# Shaping a helical minibinder against a Salinicola DUF3077 protein

The target is a DUF3077 domain-containing protein from Salinicola, and the sequence used here may represent a single domain of it. Its binding site is largely helical, with nonpolar patches lying among polar and positively charged side chains.

Target sequence: MSQNITQPSIITLMRAADFEQISLVTTTRTFSICMNHNSAIAFGLEAAISRAVDAGECDGNTLQQMHAGAQLLAERLRQQARDMEELTGTLAALQSKARSHE

Starting minibinder, 91 residues: MSPEERRRRLRRLRRLIDEKGRKELERLRRILAEGGLPEKAEAFLRTAEWFIGEAEEAVSLRPTSQFLDFAEQYLELAREFMREFRRRFVR

Predicted structure:
Amino acid sequence: MSQNITQPSIITLMRAADFEQISLVTTTRTFSICMNHNSAIAFGLEAAISRAVDAGECDGNTLQQMHAGAQLLAERLRQQARDMEELTGTLAALQSKARSHE
Amino acid sequence: MSPEERRRRLRRLRRLIDEKGRKELERLRRILAEGGLPEKAEAFLRTAEWFIGEAEEAVSLRPTSQFLDFAEQYLELAREFMREFRRRFVR
């Protein structure tokens, strides 16, 4: 339900914040780079698993590499989800501030 | 890109991350440690350090051209935050 027909766009909120506009643009660009980076890690992991499936076997070195890749991806996603939660809180605060000045 | 060109690019990029990333960050942290700067100043260096770490990780994991591209983008962002620190807080 839309209860606020005059809610400012995120672009308007960013401009109202002035200085933090650079940081937010950079932050969203960072998440984009990180997601593409994560995708590349996942692609490499999938390729390694596919080779092992095709071969019907997986030596210990390959298994260790797959484990390390999965650990890395999981750690990255966990931390980046926490970072996104911080960004969401920042945007919510900026939105609330903009509304209080209307 | 040939394998030889990729290896040369990788060596150059690792050197840049060290010299223009880590070593520059260390220099700026020494300036910060001298004191007298607002709390916000450290945030620029912490952000830059985060990006340097990402760049280092990208070149440590099967550095194909795609990962080299990621590392370059991270280093660019790190240097941007360090440049802004210098602009605002260093003579």

All structures and outcomes described here are computed predictions, and binding has not been measured. Each variant is made from the best design so far, called the working design, and compared with it.

## The faces of helices 2 and 3

The mutation F81->L, in binder helix 3, is predicted to be deleterious. The phenylalanine rests against target T26, whereas the leucine variant cannot be placed reliably on the target. A broad ring may cover this surface better than a smaller, branched side chain, and F81 stays.

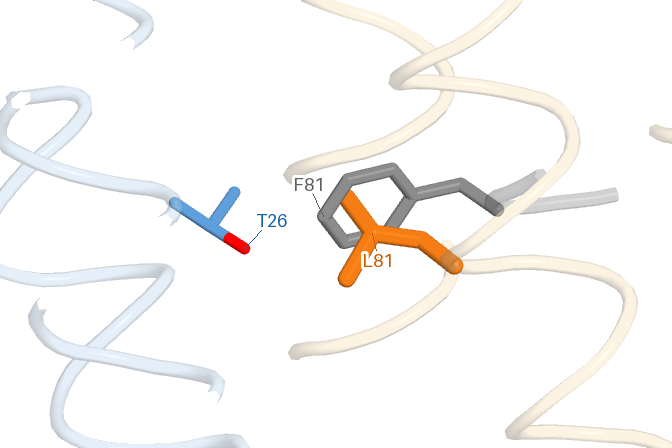
Binder F81->L beside target T26, with the old side chain in gray, the new one in orange and the target in blue. These views use one predicted model apiece and draw its polar contacts as dashes; some don't hold up in repeat predictions, and the text doesn't count them.

With E76->W, also in helix 3, the design ranks far lower. The glutamate forms a salt bridge with target R29, and with tryptophan no dependable complex emerges. Lost charge pairing, added bulk or both could be responsible.

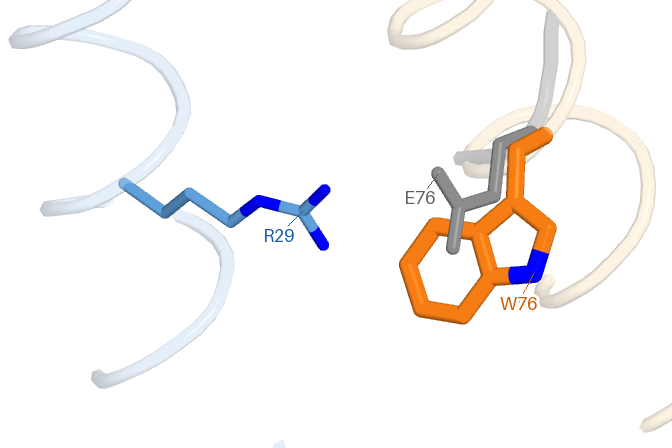
Binder E76->W near target R29, with the variant overlaid on the earlier pose.

On the same helix, F70->H is expected to reduce affinity. F70 lies against target N36, H37 and A40, but the histidine variant's placement is uncertain. Histidine is still aromatic, so its greater polarity may be the difficulty.

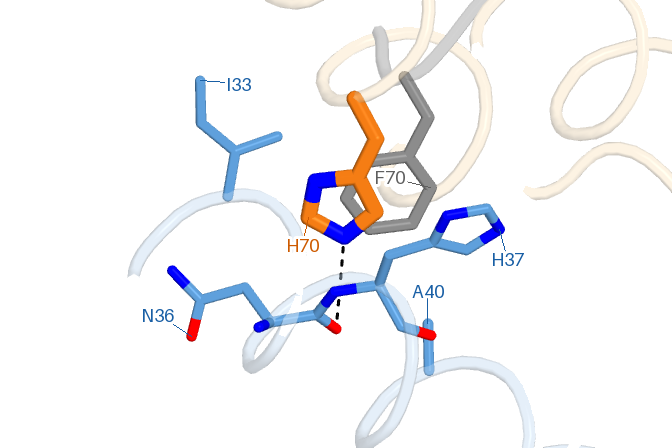
Binder F70->H with target I33, N36, H37 and A40.

One turn along, Y74->H is predicted to be strongly deleterious. The tyrosine touches target I33 and hydrogen-bonds to target H37, while the variant has no well-defined binding mode. Histidine can also form hydrogen bonds, but it probably lacks the reach to fill both roles.

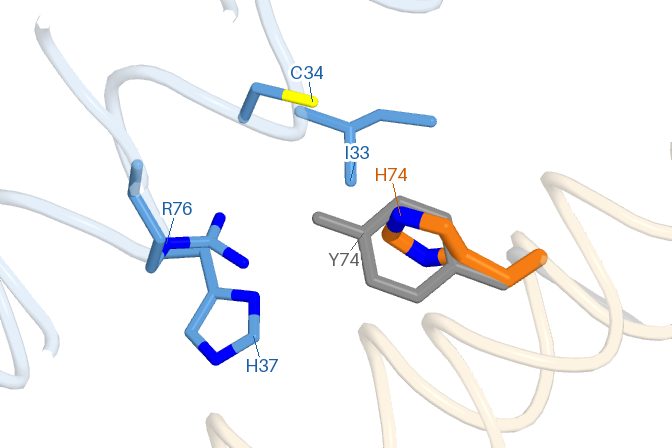
Binder Y74->H overlaid on the earlier pose, with target I33, C34, H37 and R76.

In helix 2, F51->R ranks lower than the working design. Arginine preserves the contact with target T30, binder Y74 gains a hydrogen bond to target R76, and binder L77 meets target T30 and I33. However, the salt bridge from binder E76 to target R29 disappears. That loss, or the cost of putting a charge where a nonpolar ring sat, may outweigh the gains.

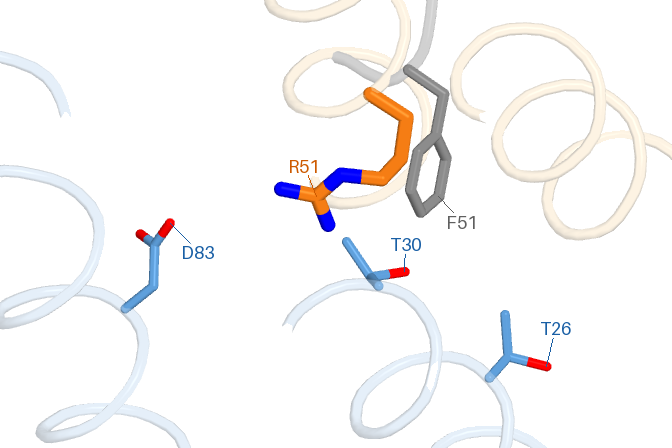
Binder F51->R with target T26, T30 and D83.

Back in helix 3, Y74->I is expected to reduce affinity sharply. The tyrosine's contacts with target I33 and H37 give way to an unreliable model of the complex. Isoleucine has neither a ring nor a hydroxyl, which suggests that hydrophobicity alone is insufficient here.

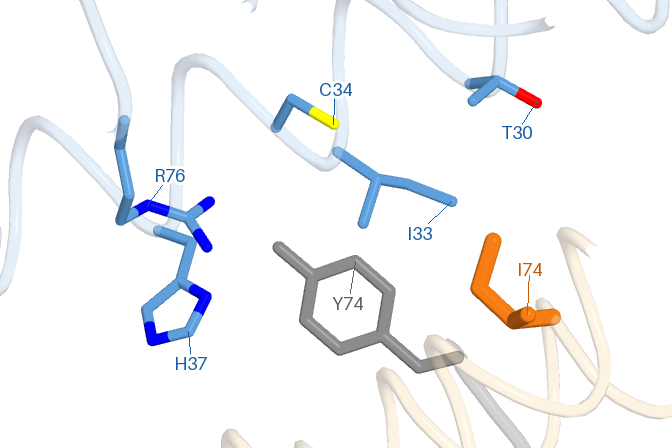
Binder Y74->I with target T30, I33, C34, H37 and R76.

The helix 2 mutation F51->L is predicted to be deleterious. Phenylalanine leans on target T30, but with leucine the binder finds no convincing position. Since arginine also falls short, the ring's flat shape may matter. The starting sequence remains the working design.

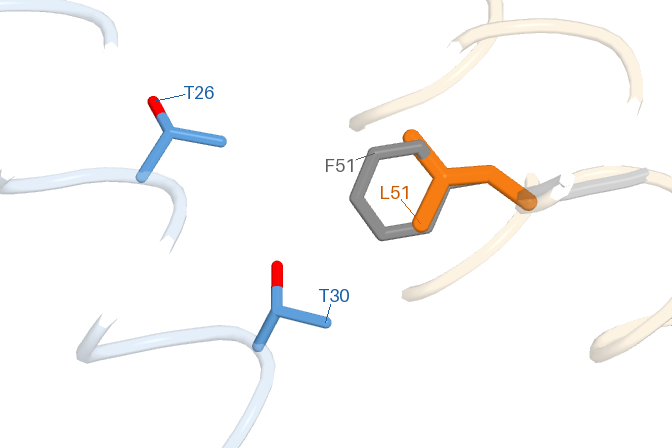
Binder F51->L overlaid on the earlier pose, beside target T26 and T30.

With F70->V in helix 3, the design ranks higher. Valine keeps the contacts with target N36 and H37 and gives up target A40. Meanwhile, binder Q66 gains a hydrogen bond to the backbone of target N36, and binder L77 reaches target I33. A compact nonpolar side chain plausibly lets its neighbors settle against the target. This variant becomes the working design.

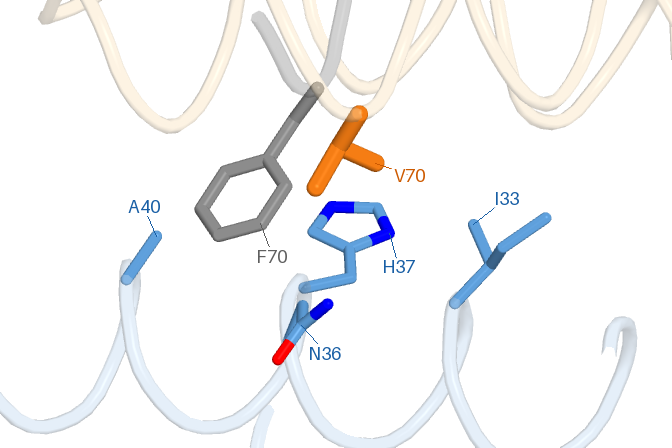
Binder F70->V with target I33, N36, H37 and A40.

At the same position, V70->N is predicted to be strongly deleterious. Asparagine still touches target N36 and H37, but binder L77 loses target I33. Together with the histidine result, this suggests that the position prefers a nonpolar group despite its polar neighbors, perhaps because shielding a polar group from water is costly. V70 is retained.

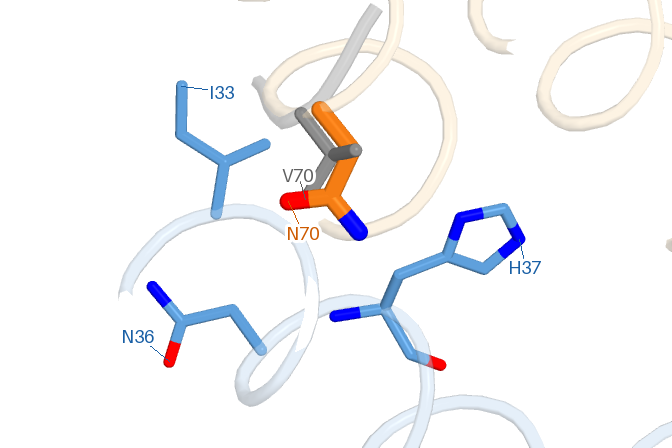
Binder V70->N with target I33, N36 and H37.

## The connecting loop and its flanks

In the loop between helices 2 and 3, R62->W is expected to enhance affinity. Arginine has no persistent partner on the target, whereas tryptophan lies over target G44, although binder F81 loses a contact with target M14. Glycine leaves room on a helix surface that a flat ring can cover, but removing the arginine could also account for the gain. W62 joins V70 in the working design.

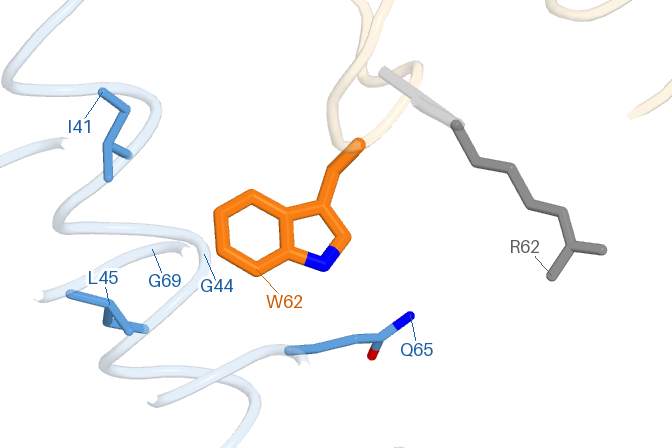
Binder R62->W with target I41, G44, L45, Q65 and G69, the old binder overlaid on the new pose.

Early in helix 3, Q66->R is predicted to be roughly neutral. Glutamine hydrogen-bonds to target S39 and the backbone of target N36, and touches target A40. Arginine keeps the A40 contact and trades the hydrogen bonds for packing against target F43, while binder F81 regains target M14. These changes may offset one another, and Q66 stays.

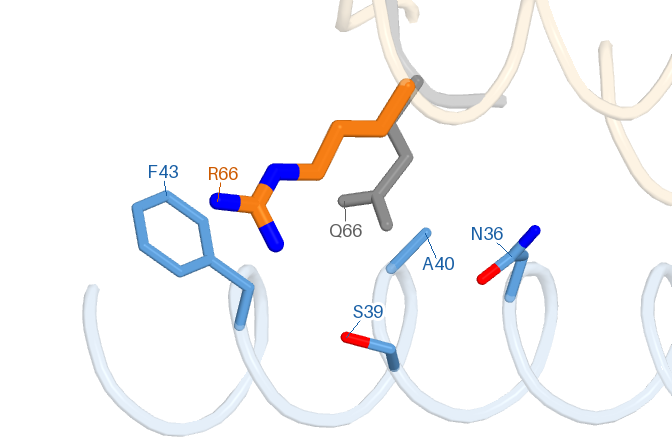
Binder Q66->R with target N36, S39, A40 and F43.

Near the end of helix 2, A58->N ranks far lower. Alanine only grazes target H37, while asparagine presses against it. Binder L77, F81 and R88 gain contacts with target T30, M14 and D18, respectively, but binder Q66 loses its hydrogen bonds to target N36 and S39. The larger, polar side chain may crowd target H37 and shift the binder, so extra contacts need not mean a better fit. A58 is kept.

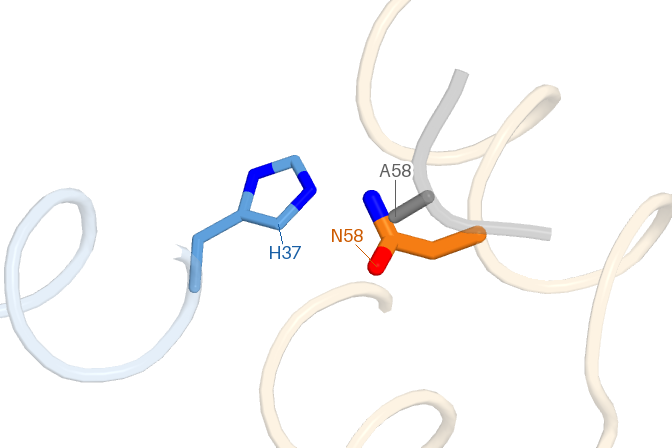
Binder A58->N beside target H37.

## The surface facing the target's N-terminal region

Repeated in the current working design, the helix 3 mutation F81->L is again predicted to be deleterious. Here phenylalanine spans target F19 and T26, while leucine reaches only F19. Binder Q66 also loses its hydrogen bond to the backbone of target N36. Agreement across both backgrounds supports the inference that the ring's reach is useful, and F81 remains.

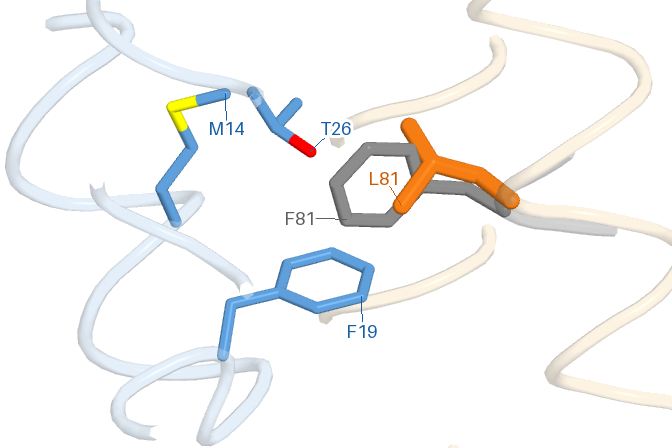
Binder F81->L with target M14, F19 and T26.

The mutation T47->I, in helix 2, is predicted to be beneficial. Threonine hydrogen-bonds to the backbone of target L13, whereas isoleucine nestles among target I10, L13 and M14. Both side chains branch at the beta carbon, but isoleucine is larger and nonpolar, and burying it in this hydrophobic patch probably more than repays the lost bond. I47 is carried forward.

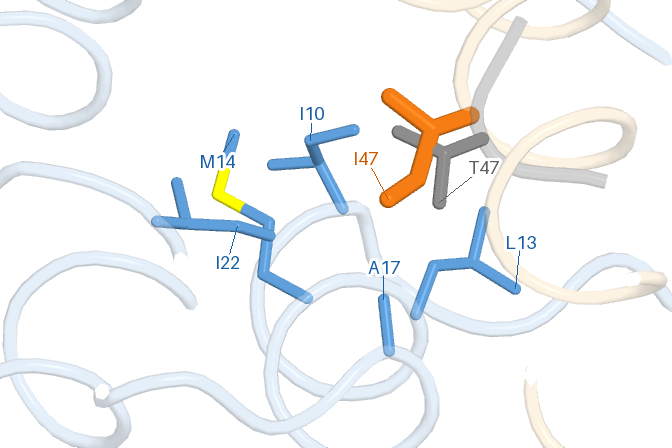
Binder T47->I with target I10, L13, M14, A17 and I22.

## The center and loop edge of the interface

In helix 3, Y74->R is expected to reduce affinity greatly. In the working design, the tyrosine sits against target I33 and H37 and hydrogen-bonds to target H37 and R76. The arginine variant yields no trustworthy arrangement, and repulsion from target R76 may contribute. Like histidine and isoleucine, arginine lacks the hydroxyl-tipped ring that this position appears to need, so Y74 stays.

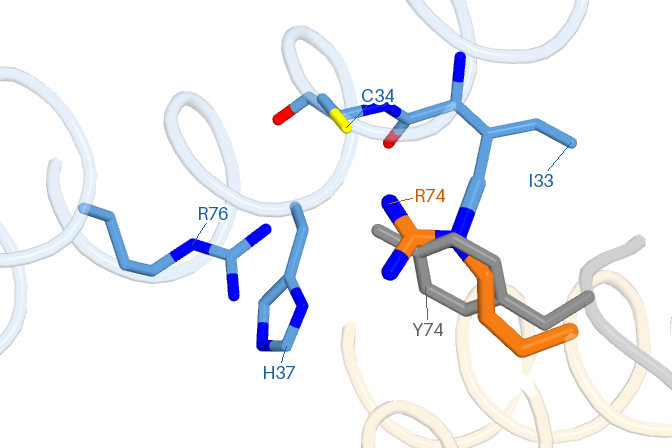
Binder Y74->R with target I33, C34, H37 and R76.

With W62->H in the loop, the design ranks about the same. Tryptophan by now covers target I41, G44, L45, Q65 and G69, while histidine makes no lasting contact. Binder L77 picks up target R29, and binder Y74 loses its hydrogen bond to target R76. The contacts do not explain the neutral result, which hints that the earlier gain owes more to removing arginine than to tryptophan's packing. The working design keeps W62.

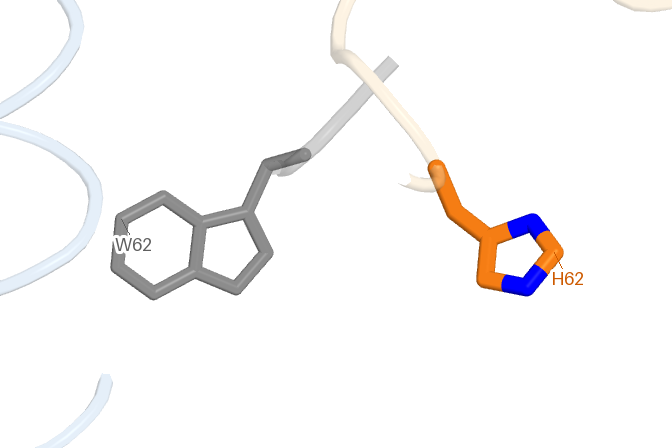
Binder W62->H, with the old binder overlaid on the new pose and no target residue near enough to draw.

## The interface as a whole

The best design carries T47->I, R62->W and F70->V. It ranks far higher than the starting design, and its interface is predicted with confidence.

Final sequence: MSPEERRRRLRRLRRLIDEKGRKELERLRRILAEGGLPEKAEAFLRIAEWFIGEAEEAVSLWPTSQFLDVAEQYLELAREFMREFRRRFVR

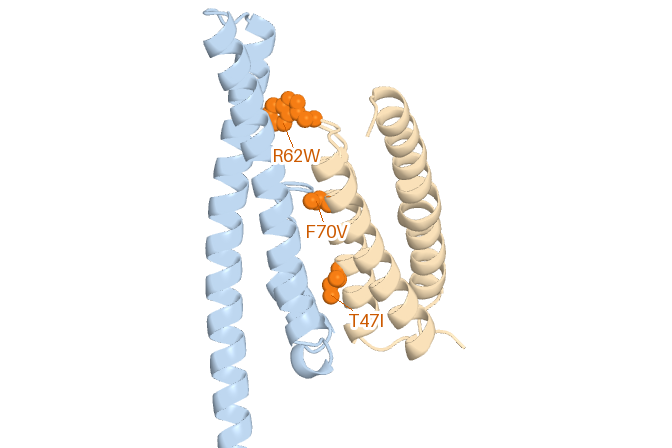
The final complex, with the target in pale blue, the binder in pale orange and the side chains changed from the start as orange spheres.

The predictions favor an interface built around binder Y74, whose ring and hydroxyl engage target I33, H37 and R76. They also favor phenylalanines at binder positions 51 and 81, facing target T30 and T26, and glutamate over tryptophan at position 76, opposite target R29. Binder E54 and E57 pair with target R76, and binder F67 covers target H37, A40 and I41, although no variant tests their importance.

Around this core, the preferred binder has a hydrophobic side chain at position 47 for target I10, L13 and M14, a compact nonpolar one at 70, and a small one at 58. There is more freedom at position 66, where glutamine and arginine rank alike, and at 62, where tryptophan or histidine serves and arginine appears less suitable. The predictions disfavor replacing the aromatic residues at 51, 74 and 81, and introducing polar side chains at 58 or 70 beside target H37.